Mutations in a minibinder against a winged helix-turn-helix regulator

Target, a winged helix-turn-helix transcriptional regulator from Bacillota (possibly one domain of it): MGINKEFALNFFGSTTKETTKETTKEKSDIAEQIITHMRENPKVTAEQLAEIIGITANGVRYHIKKLKTDQVITREGPTKSGKWVVIK

Starting design, a 71-residue minibinder: SPDLQYALLMKEQAKEGALDLDDVEEAIDVVERNLRGAEAAASRSPVAAAMADIYRDALDIIRDRRRRLQQ

Predicted structure:
């Protein structure tokens, strides 16, 4: 192992372009935007949300999983063609 | 890195038994793509090689979760 996993996590975290205006302070803004768009379009994809919000698709997937774990949203129907339901 | 954050969250949730089969299949698909990208750059970038190691470790754990769900 060439470098410590903990070092790599800190290195990538510190080099992320999160210093752009209002991105690091407004984590709840991203979650709120996801929820708002899911209510308007329950079939919205992570790729579409990423484009709308201005973050990466994997950033969206990260936030979606947290919202699912917190039972704020859930997925109904088949995995690939289901829809989002906002619980709270 | 959002790619790394996602992979590590999925690994953590796999360990906790918080991923269902749908979650696992999506996580494997995404993290495998990230791994292939890191592997393609690994010979010219020590950072990419380190990322590949992290993604492989996460994938092993997520795949173990899939196996348990399929029993």
């Amino acid at each position: 192992m060439g470098i410590n996993k903990e070092f790599a996590l800190n290195f990538f975290g510190s080099t992320t372009k999160e210093t752009t205006k209002e991105t690091t302070k407004e984590k709840s803004d991203i979650a709120e935007q996801i929820i708002t768009h899911m209510r308007e379009n329950p079939k919205v994809t992570a790729e579409q949300l990423a484009e709308i919000i201005g973050i990466t698709a994997n950033g969206v997937r990260y936030h979606i999983k947290k919202l699912k774990t917190d039972q704020v949203i859930t997925r109904e129907g088949p995995t690939k063609s289901g829809k989002w339901v906002v619980i709270k | 890195s959002p790619d790394l954050q996602y992979a590590l969250l999925m690994k953590e949730q796999a360990k906790e038994g918080a991923l269902d089969l749908d979650d696992v299949e999506e996580a494997i698909d995404v993290v495998e793509r990230n791994l292939r990208g890191a592997e393609a750059a690994a010979s010219r970038s020590p950072v990419a090689a380190a990322m590949a190691d992290i993604y492989r470790d996460a994938l092993d754990i997520i795949r173990d979760r899939r196996r348990r769900l399929q029993q």

The site centered on a helical stretch of the target carrying N58, G59, R61, Y62, K65, K66, K68 and T69, with T56 and T79 in loops. It offered several positive charges and an aromatic ring. The starting binder faced it with helices 1 and 2, while helices 1 and 3 also touched the target's N-terminal segment. All structures and binding outcomes here were computed, not measured. Each round mutated the reference, the best design up to that point, and was compared with it.

The first round made L4→T in helix 1 and D57→Y in helix 3. The binder's L4 had rested against target L9, and D57 had formed a salt bridge with target K5. In the prediction, the pair seemed to diminish affinity sharply. The variant could not be placed reliably on the target. Threonine offers less nonpolar surface than leucine and tyrosine lacks aspartate's charge, so either loss might have mattered.

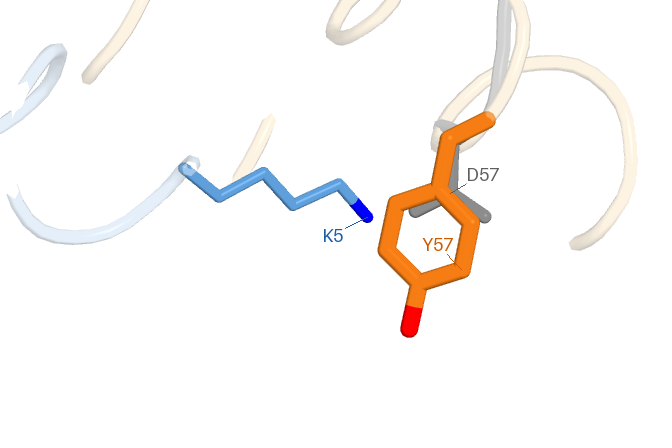
D57→Y near target K5, overlaid on the reference pose, with the old side chain gray, the new one orange and target residues blue. Throughout, dashed lines are the polar contacts of just the one model drawn; the text goes by what most predictions agree on, which may be fewer bonds.

Next came L8→K in helix 1 and D22→T in helix 2. The binder's L8 had also touched target L9, while D22 had hydrogen-bonded to target T79. According to the prediction, these mutations made the binder much worse at holding the target. No dependable pose emerged. Both made the binder less negative, which plausibly suited a basic site poorly, and lysine put a charge into a nonpolar contact.

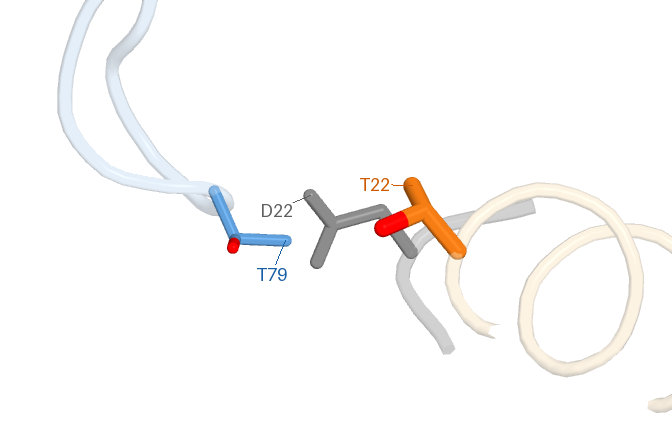
D22→T beside target T79.

Y6→R and L8→H both changed helix 1, where Y6 had lain against target R61 and L8 against target L9. Against the reference, the predicted binding advantage went to the reference by a wide margin. The variant's placement was uncertain. An arginine facing R61 could repel it, and histidine is a polar substitute for leucine.

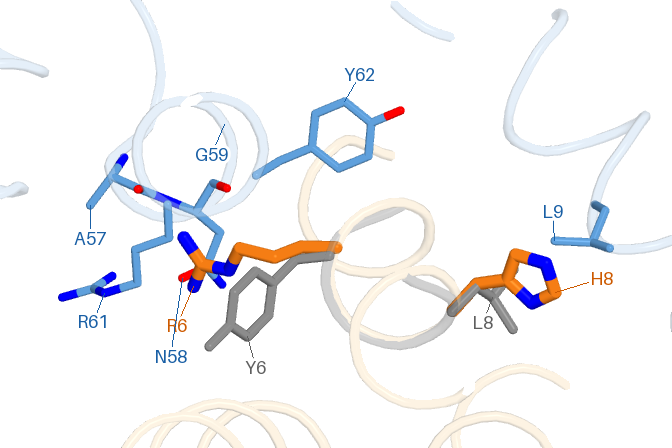
Y6→R and L8→H overlaid on the reference pose, near target L9, N58, R61 and Y62.

The following round combined Y6→W with L9→M. The binder's Y6 had contacted target R61, and its L9 had sat against target Y62 and K65. The computed effect on the interaction was strongly unfavorable, and the model gave no trustworthy arrangement. Since the mutations kept aromatic and nonpolar character respectively, the result hinted that shape mattered at one or both positions.

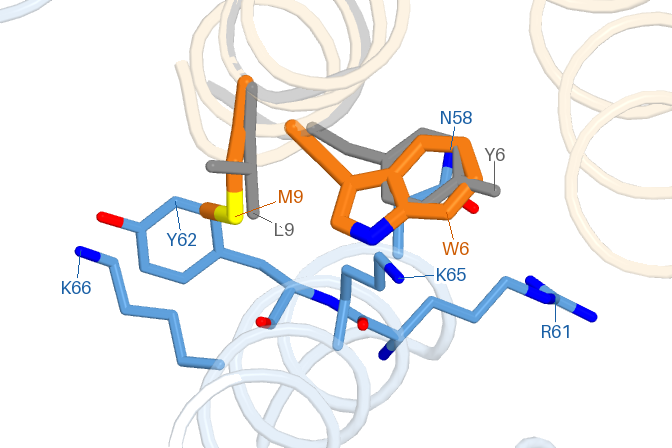
Y6→W and L9→M overlaid on the reference pose, near target R61, Y62 and K65.

V30→W in helix 2 was paired with D57→N. The binder's V30 had touched target R61, and D57 had paired with target K5. Carrying these mutations, the modeled complex appeared far less stable than the reference. Its geometry was too uncertain to assign contacts. Tryptophan may have crowded R61, while asparagine, though close to aspartate in shape, could not keep the salt bridge.

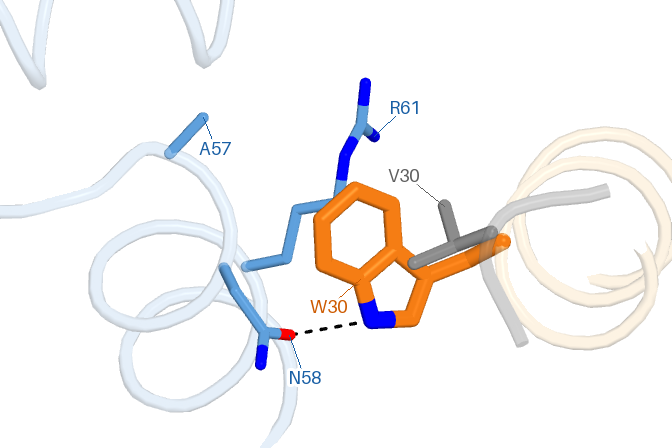
V30→W near target A57, N58 and R61.

L4→F and Y6→L swapped where an aromatic ring sat on helix 1. The binder's L4 had met target L9, and Y6 had met target R61. On a computed first look, the pair seemed to hurt binding badly. The binder found no convincing position. Leucine cannot offer arginine the flat face that tyrosine does, which was one possible cause, and the added bulk at position 4 was another.

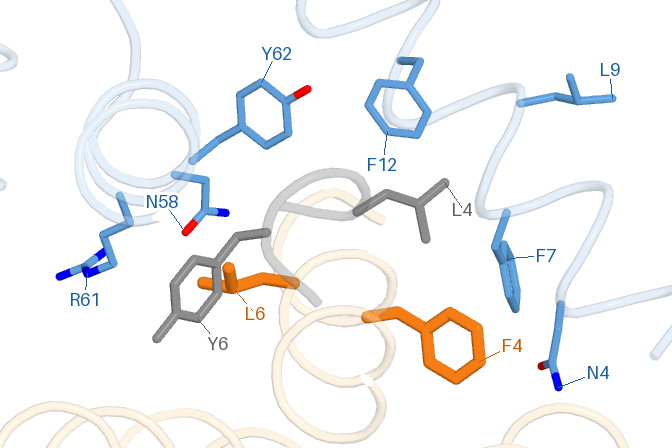
Y6→L and L4→F among target residues including L9, F12, R61 and Y62.

E26→M and N34→G both fell in helix 2. The binder's E26 had made a salt bridge with target R61, and N34 had only grazed target N58. The pair seemed to leave predicted affinity about intact, and the reference was kept. M26 lay against R61, and G34 made no lasting contact. The binder's D20 also gained a salt bridge to target K68, and D23 settled against target K65. These contacts may have offset the lost charge pair, since arginine's long side chain can accept a nonpolar neighbor too.

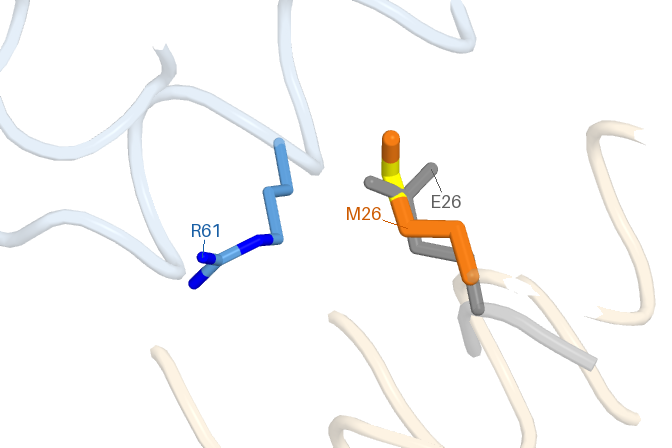
E26→M beside target R61.

S1→G and L19→R changed two loop positions. The binder's S1 had brushed target G13, and L19 had brushed target K65. According to the prediction, the binder became far worse at holding the target, with no well-defined pose. Such faint original contacts did not explain so large a drop, although an arginine near K65 might have brought like charges together.

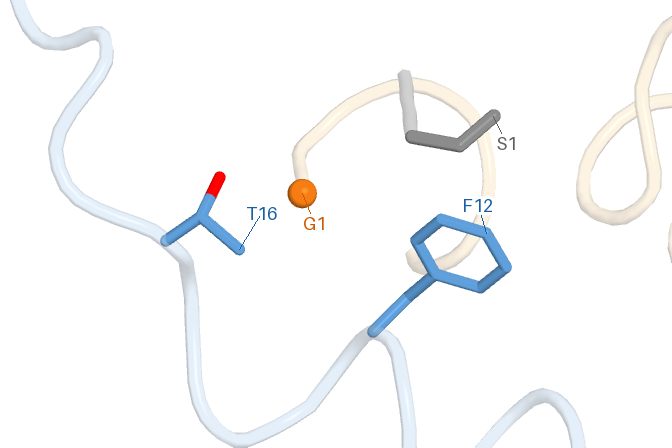
S1→G near target F12 and T16.

Another round made Q13→L in helix 1 and A18→K in the following loop. The binder's Q13 had hydrogen-bonded to target K65 and T69, and the backbone of A18 had hydrogen-bonded to K65. Set against the reference, the variant had the advantage in predicted binding, and it became the new reference. L13 and K18 each only skimmed T69. Elsewhere, the binder's D20 gained a salt bridge to target K68, D23 lay against K65, and E26 formed a salt bridge with K65. Releasing K65 from neutral partners may have let it pair better with the binder's acids, but neither mutation could be credited alone.

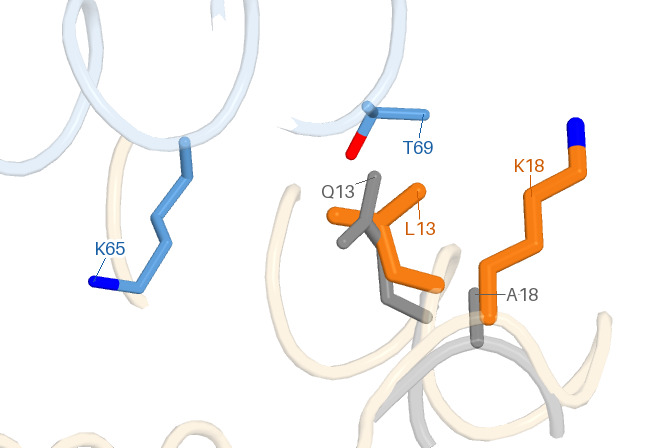
Q13→L and A18→K near target K65 and T69.

On this background, Q5→M in helix 1 was tried with S43→D in a loop. The binder's Q5 had rested on target Y62, while S43 had no persistent contact. The predicted effect on the interaction was unfavorable. M5 still lay on Y62, and D43 stayed clear of the target, so the contacts offered no explanation.

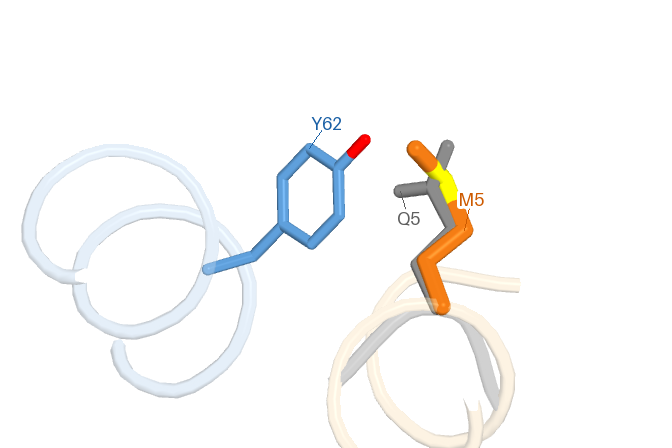
Q5→M beside target Y62, with the reference binder overlaid on the variant's pose.

Q5→M was then combined with I62→L in helix 3. The binder's Q5 had touched target Y62, and its I62 had made no regular contact with the target. With these mutations, the modeled complex appeared much less stable than the reference, and no reliable pose was found. The change in side-chain branching at position 62 might have disturbed the binder's own helix packing, though that was only a guess.

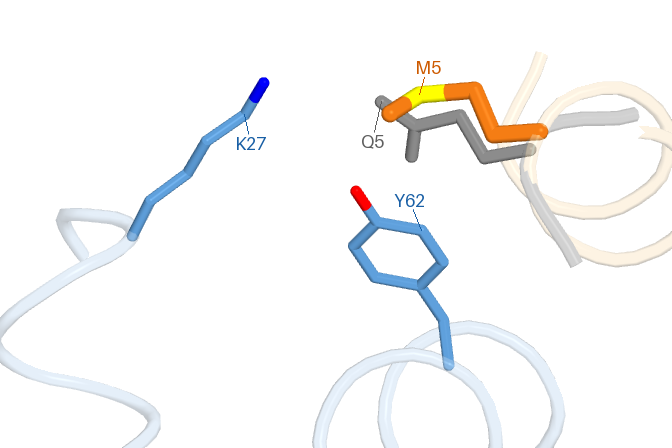
Q5→M overlaid on the reference pose, near target K27 and Y62.

The next pairing was Q5→M, again at the Y62 contact, with R67→K, at a helix 3 position that had not engaged the target. The prediction suggested that the pair hurt binding severely. M5 stayed on Y62 and the binder's K67 remained uninvolved, but the pose shifted. L13 moved against target K65, while D20 lost its salt bridge to target K68, and D23 and E26 lost contacts with K65. Undoing these acidic contacts probably contributed, although the cause of the shift was unclear.

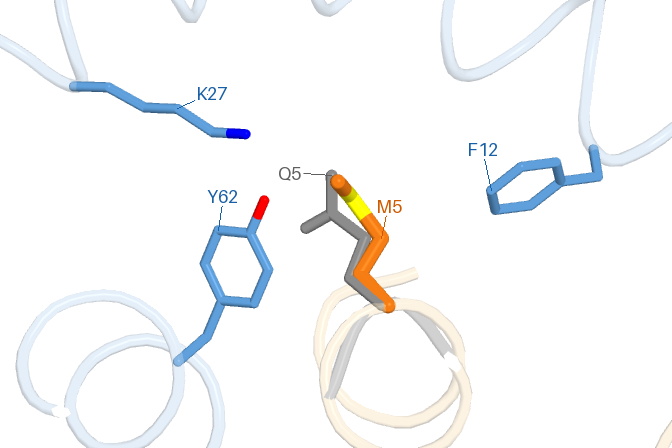
Q5→M near target F12, K27 and Y62, with the reference binder overlaid on the variant's pose.

Q5→M was also tried with K11→M in helix 1. Of the two old residues, only Q5 had a steady target contact, with Y62. These mutations seemed to diminish predicted affinity. M5 touched Y62, and the binder's M11 did not engage the target. The pose shifted here too, with L13 meeting target K65 and the same D20, D23 and E26 contacts disappearing. The repetition suggested that a nonpolar contact with K65 was a poor exchange for the acidic ones.

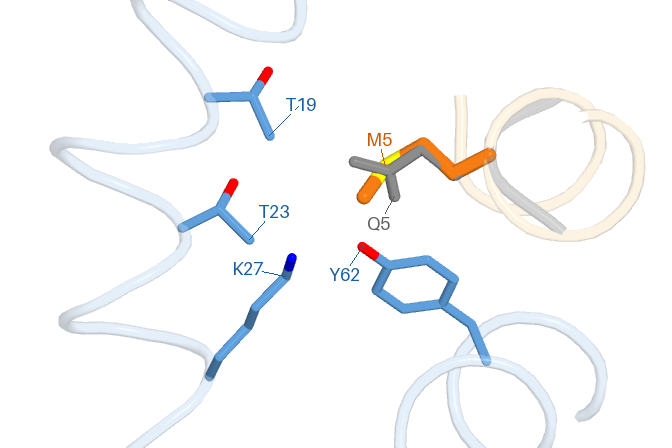
Q5→M near target T19, T23, K27 and Y62, with the reference binder overlaid on the variant's pose.

M10→Q in helix 1 came with K18→A, which restored the starting residue in the loop. The binder's M10 had lain along target K65, and K18 had lightly touched target T69. According to the prediction, the pair left the binder much worse at holding the target. Its position could not be established. Glutamine may have covered the hydrocarbon part of K65 less well than methionine, but the reversal at position 18 could equally have mattered.

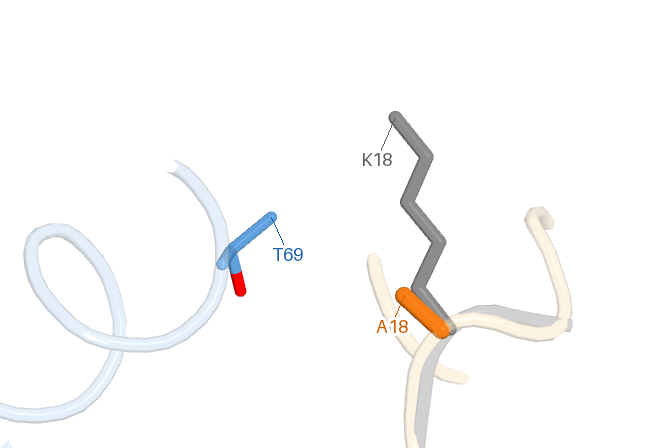
K18→A overlaid on the reference pose, beside target T69.

Y6→F was paired with D23→Y in helix 2. In this reference, Y6 touched both target R61 and Y62, while D23 lay against target K65 and formed a salt bridge with K68. In predicted binding, the advantage lay heavily with the reference. The variant had no credible pose. Replacing an acid between two lysines with a bulky neutral ring was a likely cause, although the loss of Y6's hydroxyl could not be excluded.

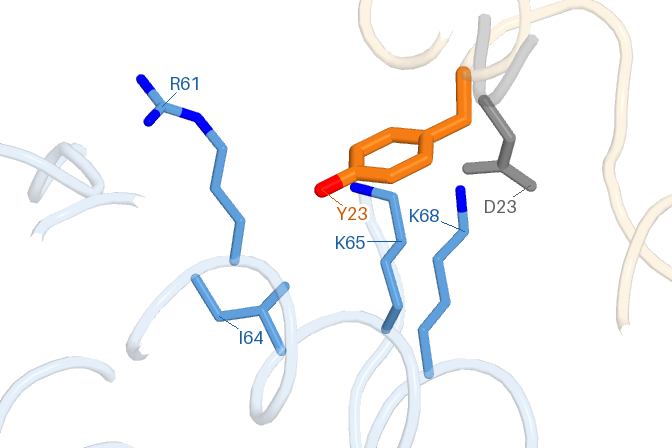
D23→Y overlaid on the reference pose, near target R61, I64, K65 and K68.

Y6→L and V30→W were then made together. Both old binder residues had contacted target R61, and Y6 had also reached target Y62. The computed effect on the interaction was very unfavorable, and the binder's placement was again unresolved. Each mutation had already fared badly with another partner. A ring at position 30 apparently did not make up for removing the one at position 6.

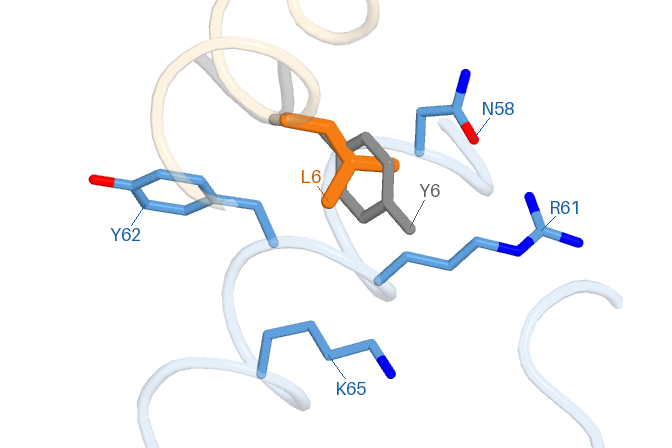
Y6→L near target N58, R61, Y62 and K65.

Q5→M was next joined by N34→L in helix 2. The binder's Q5 had rested on target Y62, and N34 had made only glancing contact with target N58. Carrying this pair, the modeled complex appeared far more stable than the reference, and the variant took its place. The pose shifted, with M5 on Y62 and L34 still just grazing N58. Methionine can lie well on an aromatic ring, and leucine favors a helix more than asparagine does, but the contacts did not explain the size of the gain. Q5→M had lost with every other partner, which pointed to N34→L or the combination, though neither mutation was tested alone.

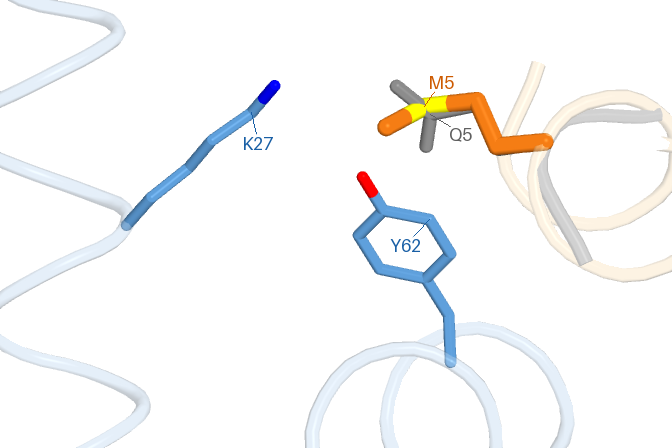
Q5→M near target K27 and Y62.

That variant was the best overall. It carried Q5→M, Q13→L, A18→K and N34→L, had a confidently modeled interface, and was predicted to bind far better than the starting design.

Final design: SPDLMYALLMKELAKEGKLDLDDVEEAIDVVERLLRGAEAAASRSPVAAAMADIYRDALDIIRDRRRRLQQ

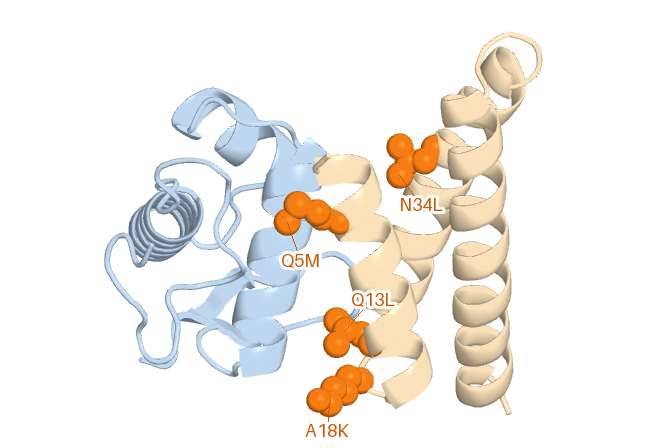
The final complex, with the target pale blue, the binder pale orange and the side chains that differ from the start as orange spheres.

The predictions favored a binder that covered target R61 and Y62 with aromatic and nonpolar side chains and met target K65 and K68 with acids. On binder helix 1, that meant M5, Y6 and L9 around Y62, Y6 also against R61, M10 along K65, and D3 hydrogen-bonded to target N58. From the loop and helix 2, D20 and D23 paired with K68, and D23 and E26 with K65. E26 and the compact V30 lay against R61, and D22 against target T79. L13, K18 and L34 belonged to the favored combinations despite making little direct contact.

The predictions disfavored every variant that replaced Y6, put tryptophan at position 30, removed the acid at 22, 23 or 57, altered L4, L8, L9 or M10, or added arginine at 19. Shifts that pulled the binder's acids from K65 and K68 also fared poorly, while methionine at 26 was tolerated in its one pairing. Because all mutations came in pairs, these preferences were better supported as a pattern than as rules for single residues.